# Reading an Interface, One Edit at a Time

## How the starting design sits

What makes one small protein a better partner for a given surface than another? Our target is Cys-tRNA(Pro)/Cys-tRNA(Cys) deacylase, an enzyme that removes cysteine wrongly loaded onto tRNA(Pro). Every structure and every verdict on binding here is computed; nothing has been measured.

Target sequence: MAKKKRDRGRSGAAGQKPGAAATPALQVLEQAGVPFTEVEYEHAAHMEHGYALDSAQALGLDPATVFKTLLAEVDGKPVVAVVPANAMLNLKALAKAAGGKKGSMMDPAAAERRTGYVTGGISPLGQKITSPTFIDESARELEYMLVSGGKRTLSVKLAPADLVRVAPQGKFAAVADFSRHF

Starting binder, 66 residues: QRREVIEFLQEMLENDDDDDDDDDIELDEDSDDEDLIRVLTRLWRRFPGRPGDRRFLLLYQDFFFY

This is the structural model for those sequences.
Amino acid sequence: MAKKKRDRGRSGAAGQKPGAAATPALQVLEQAGVPFTEVEYEHAAHMEHGYALDSAQALGLDPATVFKTLLAEVDGKPVVAVVPANAMLNLKALAKAAGGKKGSMMDPAAAERRTGYVTGGISPLGQKITSPTFIDESARELEYMLVSGGKRTLSVKLAPADLVRVAPQGKFAAVADFSRHF
Amino acid sequence: QRREVIEFLQEMLENDDDDDDDDDIELDEDSDDEDLIRVLTRLWRRFPGRPGDRRFLLLYQDFFFY
């Protein structure tokens, strides 16, 4: 076993006061009273498939329940897309969902500056400068999903309906491409 | 999978010929993640905007974001 996990359940409004929240994402969830679980893990020495898929494998989770947070632009305007680890973002679908024409990936350094997070640890919650957030429709079928908790070693597990409610301008949309092949 | 990623990136680096700098970045299966990220960043810089290869876009999404 190349990693160690700790799970801690929290409900932000109802009575968990474990000290200062470690990330802005956790603060958002605590202030909103959203039930969530912190899930920690250590990265392997080498990434095999990238952050999200490797996290799902290390945690023994279905990769359809672990979501990556991607910074994109539609007609030059920032948007956030949240798609399953076993999918890639469909930029044309994202552009349509956002009411625009052309989608492109944001430069990683710009994404870090805009969100206040580091690559590999960008949460859809608690970003320094917010953007409209599109969560792939597949999340609607799930009891829970995982997204980054705001650092490379931290995920949060929560209900998709809660995530869409607290994410900036959150919406479900069909933005994932499940024909992910290398 | 990592082996296939490394082979793809090695081929892209080889097609980035006409060196206008130092080519001291060499990628193999023993390379660490920092080297992998540097190669992805170099290739992104060489092809500003959106490289047309779907495999590169997939690596960009998976190796920079979570």
């Amino acid at each position: 076993m190349a990693k160690k996990k700790r799970d801690r359940g929290r409900s932000g409004a109802a009575g968990q006061k474990p000290g200062a929240a470690a990330t802005p994402a956790l603060q958002v969830l605590e202030q909103a009273g959203v039930p969530f679980t912190e899930v920690e893990y250590e990265h392997a020495a080498h990434m095999e498939h990238g952050y999200a898929l490797d996290s799902a494998q290390a945690l023994g989770l279905d990769p359809a329940t672990v979501f990556k947070t991607l910074l994109a632009e539609v007609d030059g305007k920032p948007v956030v897309a949240v798609v399953p680890a076993n999918a890639m973002l469909n930029l044309k679908a994202l552009a349509k969902a956002a009411g625009g024409k052309k989608g492109s990936m944001m430069d990683p350094a710009a994404a870090e500056r805009r969100t206040g997070y580091v690559t590999g640890g960008i949460s859809p919650l608690g970003q320094k400068i917010t953007s409209p957030t599109f969560i792939d429709e597949s999340a609607r079928e799930l009891e829970y999903m995982l997204v980054s908790g705001g650092k490379r070693t931290l995920s949060v597990k929560l209900a998709p309906a809660d995530l869409v409610r607290v994410a900036p301008q959150g919406k479900f949309a069909a933005v994932a491409d499940f024909s992910r092949h290398f | 999978q990592r082996r296939e990623v490394i082979e793809f990136l090695q081929e892209m680096l080889e097609n980035d010929d006409d060196d206008d700098d130092d080519d001291d970045i060499e990628l193999d299966e023993d390379s660490d993640d920092e080297d992998l990220i540097r190669v992805l960043t170099r290739l992104w810089r060489r092809f500003p905007g959106r490289p047309g290869d779907r495999r590169f876009l997939l690596l960009y999404q998976d190796f920079f974001f979570y």

How is this binder modelled to sit? Its helix 1 lays Glu4, Val5 and Phe8 against the target's Phe182, while Arg2 reaches the target's His46 and Met47. Its helix 3 does much of the rest. Arg54 forms a salt bridge with the target's Asp177, Leu57 packs on Met88, Leu91 and Met105, and Asp62 pairs with Lys68 and Arg180. The tail then places Phe65 among the target's Leu70, Met105, Ala111 and Ile122, and Tyr66 beside Tyr51 and Ala52.

Each step below tests edits on the baseline, the best design so far.

## The end of helix 3 and the tail

What happens if two neighbours in the binder change together, Gln61Tyr/Phe65Ile? The modelled interface deteriorates badly, and the binder no longer has a reliable predicted placement. In the baseline, Gln61 packs on the target's Leu70, Leu89 and Met105, and its side chain hydrogen-bonds to the backbone of Leu89. Phe65 fills an oily pocket nearby. Tyr is bulkier than Gln and Ile lacks an aromatic ring, so either may fit poorly, but the step can't separate them. The baseline stays.

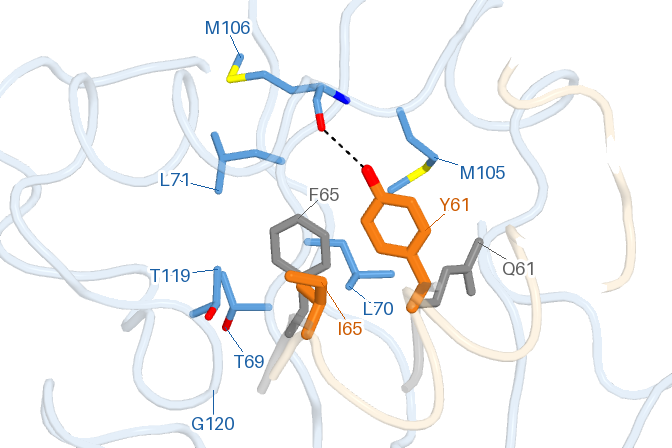
Gln61Tyr and Phe65Ile near the target's Leu70, Leu71 and Met105, with the old side chains gray, the new ones orange and the target's residues blue. Throughout, dashed lines are the polar contacts of just the one model drawn; some don't hold up in repeat predictions, and the text doesn't count them.

Can the binder take Asp33Glu/Asp62Trp/Phe65Tyr? This variant is expected to be a far weaker binder, again without a trustworthy pose. In the baseline, Asp33 on helix 2 hydrogen-bonds to the backbone of the target's Met47, and Asp62 forms salt bridges with Lys68 and Arg180. Trp carries no charge, so losing those salt bridges is one likely cause, though three edits share the blame. The baseline is unchanged.

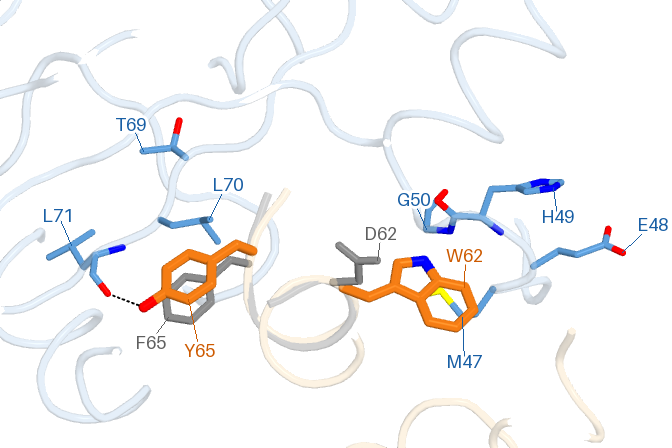
Asp62Trp and Phe65Tyr, drawn with the target's Met47, Leu70 and Leu71.

Suppose the pocket-filling Phe becomes acidic, in Arg50Tyr/Phe65Glu. Does the tail hold? The pair is predicted to be harmful, though the binder still docks. Residue 50, in a loop, has no steady contact with the target before or after. Glu65 leaves the oily pocket and hydrogen-bonds instead to the backbones of the target's Tyr51 and Ala52. The binder's Tyr66 is displaced from those two residues towards Leu70, Leu71 and Pro108. A charged side chain probably suits the pocket poorly, but the edits were not tested apart. The baseline stands.

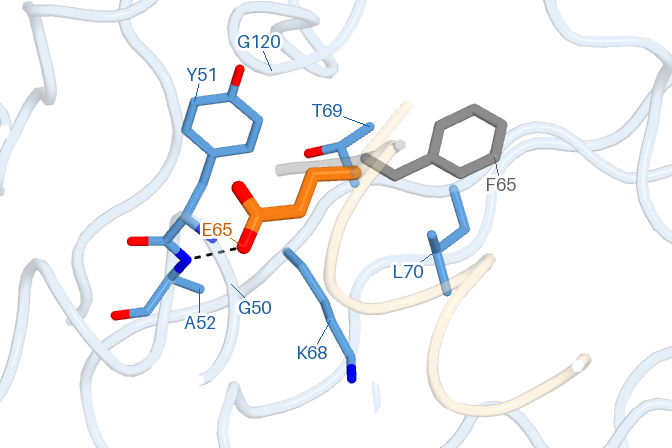
Phe65Glu beside the target's Tyr51, Ala52, Lys68 and Leu70.

Would more aliphatic side chains help, as in Gln1Ile/Leu57Val/Gln61Ile? This trio is expected to be a much weaker binder, and its pose is lost. Gln1 had packed on the target's His49, Leu57 on Met88, Leu91 and Met105, and Gln61 on its usual three neighbours. An Ile side chain cannot replace Gln61's hydrogen bond to the Leu89 backbone, which may matter here, but no single edit can be held responsible. The baseline remains as it was.

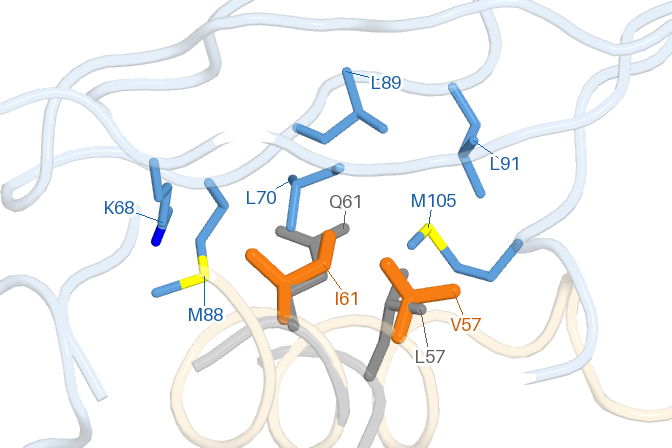
Leu57Val and Gln61Ile, with the target's Leu70, Met88, Leu89, Leu91 and Met105.

## Along helix 3 and at the binder's first residue

What of Leu58Gln/Phe64Ile, which puts a polar residue and a smaller oily one on helix 3? The modelled interface improves, and this design becomes the new baseline. Leu58 had packed on the target's Met88, Arg180 and Phe182. Gln58 gives up Arg180 but gains a side-chain hydrogen bond to the backbone of His181. Ile64 keeps Pro108 and the backbone pairing with Gly120, and adds Thr119. A polar side chain plausibly suits the exposed backbone at His181, yet the two edits share the credit.

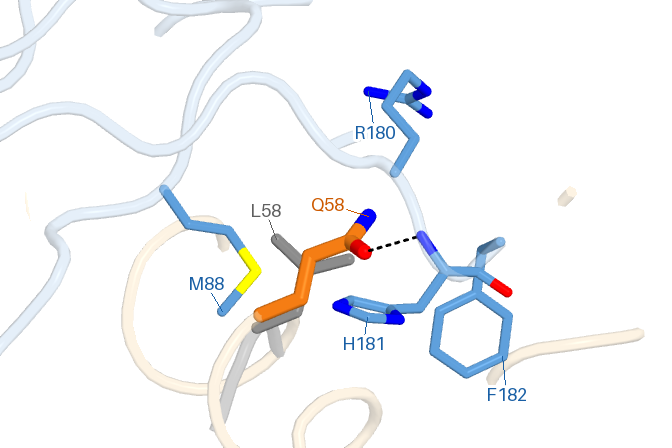
Leu58Gln next to the target's Met88, Arg180, His181 and Phe182.

Does the next Phe along tolerate the same kind of trimming, Phe63Ile? Tested alone, it is predicted to be harmful. Phe63 packs on the target's Met47, His49 and Gly50; Ile63 keeps only Met47. The smaller side chain, without a ring, probably covers too little of this loop. The baseline keeps Phe63.

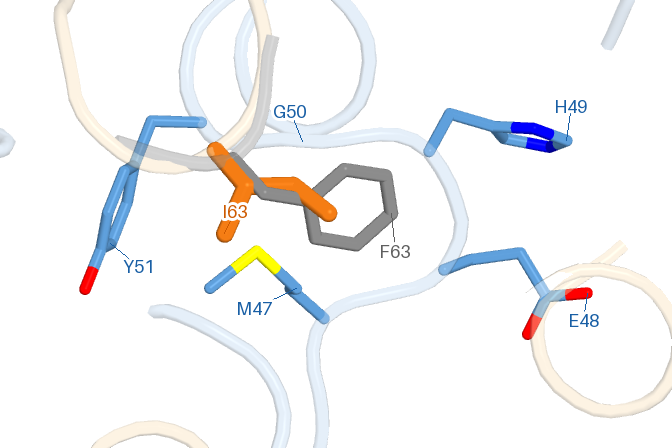
Phe63Ile facing the target's Met47, His49 and Gly50.

Could an aromatic side chain at the binder's very first residue, Gln1Phe, catch more of the target? This variant is expected to be a weaker binder. Oddly, Phe1 keeps the contacts with the target's Glu48 and His49 and adds Phe182, so the contacts do not explain the loss. Gln1 stays in the baseline.

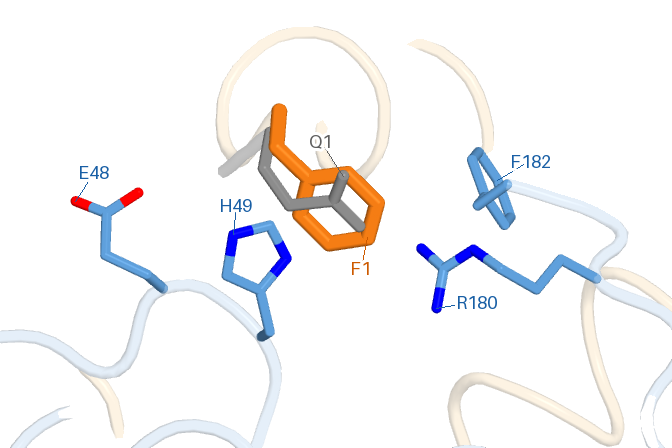
Gln1Phe near the target's Glu48, His49 and Phe182.

What if Gln61 is shortened and the last residue loses its hydroxyl, Gln61Asn/Tyr66Phe? The modelled interface deteriorates. Asn61 keeps the hydrogen bond to the Leu89 backbone, but its packing on the target's Leu89 and Met105 goes, with Met88 gained. Phe66 still packs on Tyr51 and Ala52 but loses the hydrogen bond to Ser155. Asn's shorter reach may account for the lost packing; which edit costs more is unclear. The baseline holds.

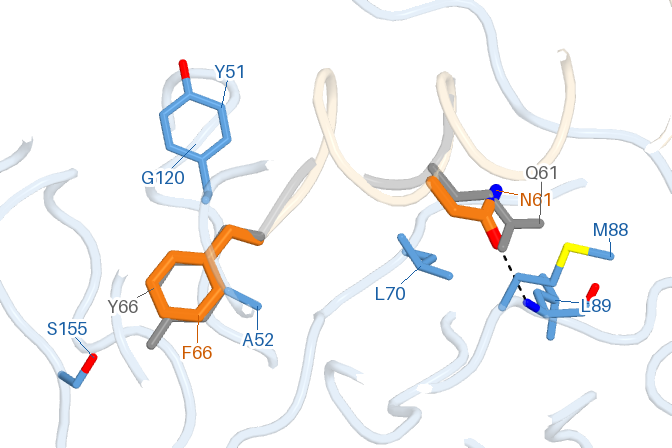
Gln61Asn and Tyr66Phe, with the target's Tyr51, Ala52, Leu70, Leu89 and Ser155.

Can position 61 carry a positive charge, in Asp32Asn/Gln61Lys? This pair is expected to be a far weaker binder, with no dependable placement. Asp32, in a loop, only grazes the target's His46, whereas Gln61 sits in a well-packed spot. Lys's charge may be unwelcome beside Leu70, Leu89 and Met105, though Asp32Asn cannot be cleared. The baseline does not change.

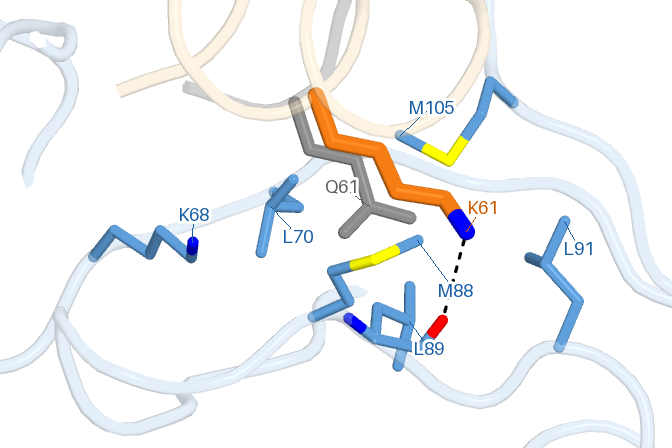
Gln61Lys among the target's Leu70, Met88, Leu89 and Met105.

Back at the first residue, does the small trim Gln1Asn matter? It is predicted to be harmless, ranking about level with the baseline, and is not carried forward. Asn1 touches the target's Glu48 and His49 only lightly. Elsewhere the binder's Trp44 gains Met106 and Asp107, while Arg2 loses a hydrogen bond to His46. With Gln1 making few contacts to begin with, a shorter polar side chain probably costs little.

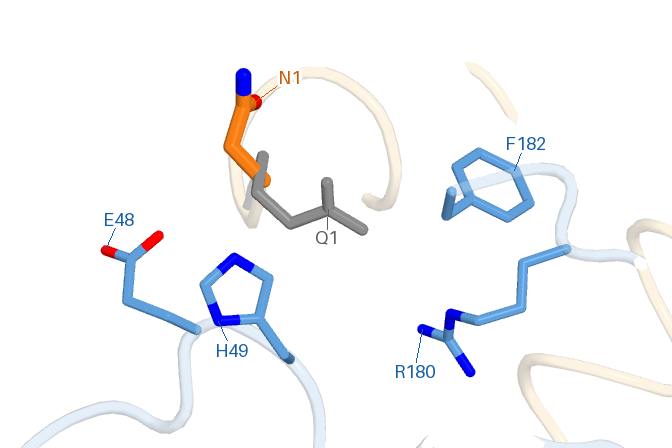
Gln1Asn near the target's Glu48 and His49.

## Helix 2, helix 3 and the last residues

Do extra hydroxyls pay off in oily surroundings, as in Leu57Tyr/Phe65Tyr? The modelled interface deteriorates, even though both new side chains gain hydrogen bonds, Tyr57 to the backbone of the target's Leu89 and Tyr65 to that of Met106. Tyr57 keeps its old packing, while Tyr65 loses Leu71. The added polar groups may suit this greasy region poorly, but the edits arrive together. The baseline keeps Leu57 and Phe65.

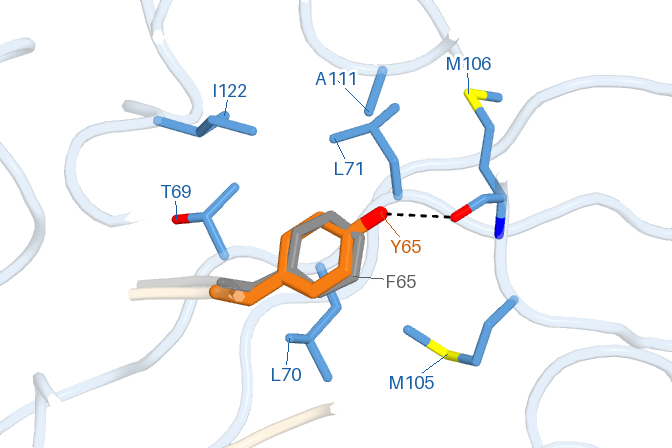
Phe65Tyr with the target's Leu70, Leu71, Met105, Met106 and Ile122.

On helix 2, what does a smaller aromatic do, Trp44Phe? By itself, it is predicted to be helpful, and it joins the baseline. Trp44 packs on the target's Met105; Phe44 packs on Met105, Met106 and Asp107. Phe may simply fit this spot more easily while keeping an aromatic face.

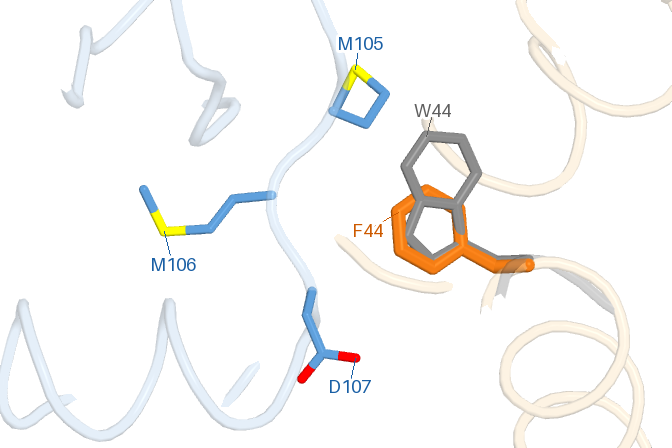
Trp44Phe against the target's Met105, Met106 and Asp107.

How does the tail's last residue fare in Gly49Asn/Tyr66Phe? The pair is predicted to be harmless, no better or worse than the baseline, which stays. Asn49, in a loop, merely grazes the target's Lys102. Phe66 loses Ser148 and the hydrogen bond to Ser155, but gains Ser55 and Lys68 and keeps its backbone pairing with Thr69. The new packing perhaps offsets the lost polar contact.

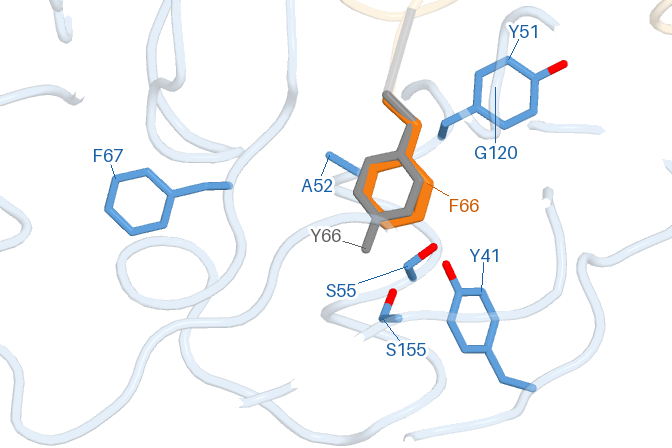
Tyr66Phe beside the target's Tyr51, Ala52, Ser55 and Ser155.

And if that last edit comes with two others, Gln1Ser/Ile37Gln/Tyr66Phe? This variant is expected to be a stronger binder and becomes the baseline. Ser1 grazes only the target's Glu48. On helix 2, Ile37 had lightly touched Met47 and Tyr51; Gln37 hydrogen-bonds with Tyr51. Phe66 again trades Ser148 and Ser155 for Ser55. Polar Gln37 plausibly suits Tyr51 better than Ile, but the gain belongs to the trio.

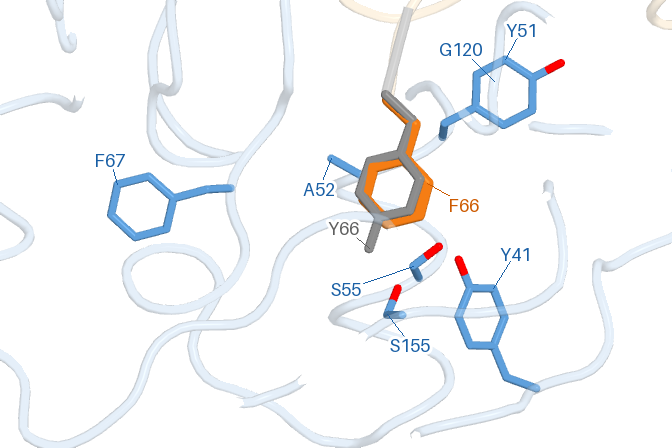
Tyr66Phe, again with the target's Tyr51, Ala52, Ser55 and Ser155.

Does the sign of the charge matter on helix 3, in Arg55Glu? The edit is predicted to be harmless, leaving the design roughly level with the baseline, which keeps Arg55. Either side chain packs on the target's His181 and Phe182, and neither forms a salt bridge, so charge probably counts for little here. The binder's Leu57 does lose Met88 and Met105, yet the prediction barely moves.

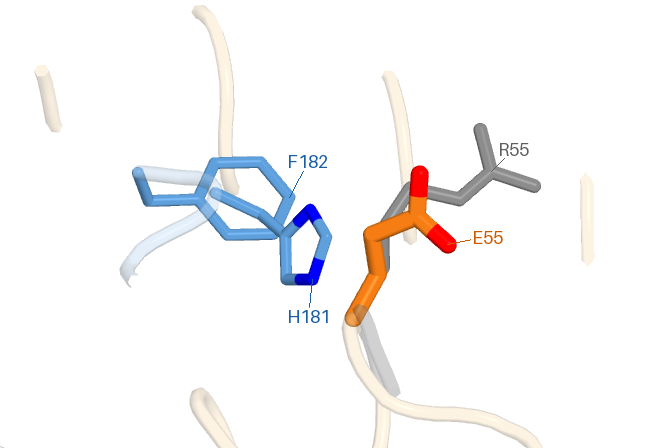
Arg55Glu against the target's His181 and Phe182.

## The design that emerges

Which design stands at the end? It is the start plus Gln1Ser/Ile37Gln/Trp44Phe/Leu58Gln/Phe64Ile/Tyr66Phe, and it is predicted to be a far stronger binder than the start, with a confidently modelled interface.

Final binder: SRREVIEFLQEMLENDDDDDDDDDIELDEDSDDEDLQRVLTRLFRRFPGRPGDRRFLQLYQDFIFF

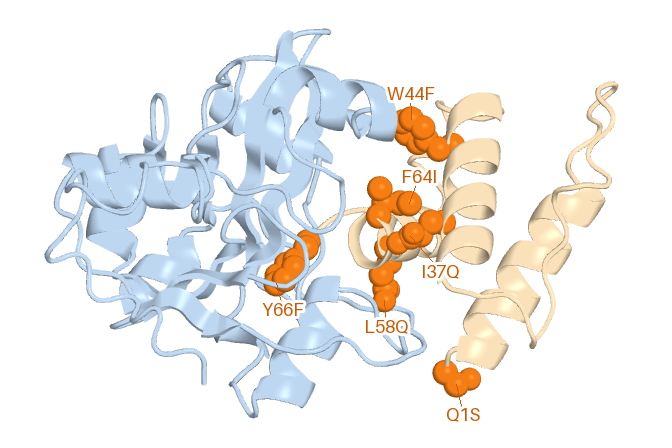
The whole final complex, with the target pale blue, the binder pale orange and the side chains that differ from the start as orange spheres.

## What this target wants from a binder

So what do the predictions favor? First, an aromatic side chain at binder position 63 over the target's Met47, His49 and Gly50; Ile alone is predicted to be worse. Position 65 seems to want Phe in the pocket around Leu70, Met105, Ala111 and Ile122. Ile, Tyr and Glu all accompany losses there, though always with other edits.

Gln is the safest choice at position 61, where it combines packing with a hydrogen bond to the Leu89 backbone. Tyr, Ile, Asn and Lys all appear in weaker variants, again never alone. Leu57 is likewise best kept beside Met88, Leu91 and Met105, and Asp62 opposite Lys68 and Arg180, with the same caution.

Beside Met105, Met106 and Asp107, position 44 favors Phe over Trp, a result seen in isolation. Gln58 near His181, Ile64 near Pro108 and Gln37 near Tyr51 all belong to improved designs, but their separate shares are unknown. Phe66 looks acceptable next to Tyr51 and Ala52, its results varying with its company.

Where is there freedom? Position 55 tolerates either charge. Position 1 accepts a small polar residue, whereas Phe there is predicted to be harmful. Above all, avoid putting charge into the oily pocket, and don't count on added hydrogen bonds to make up for disturbed packing.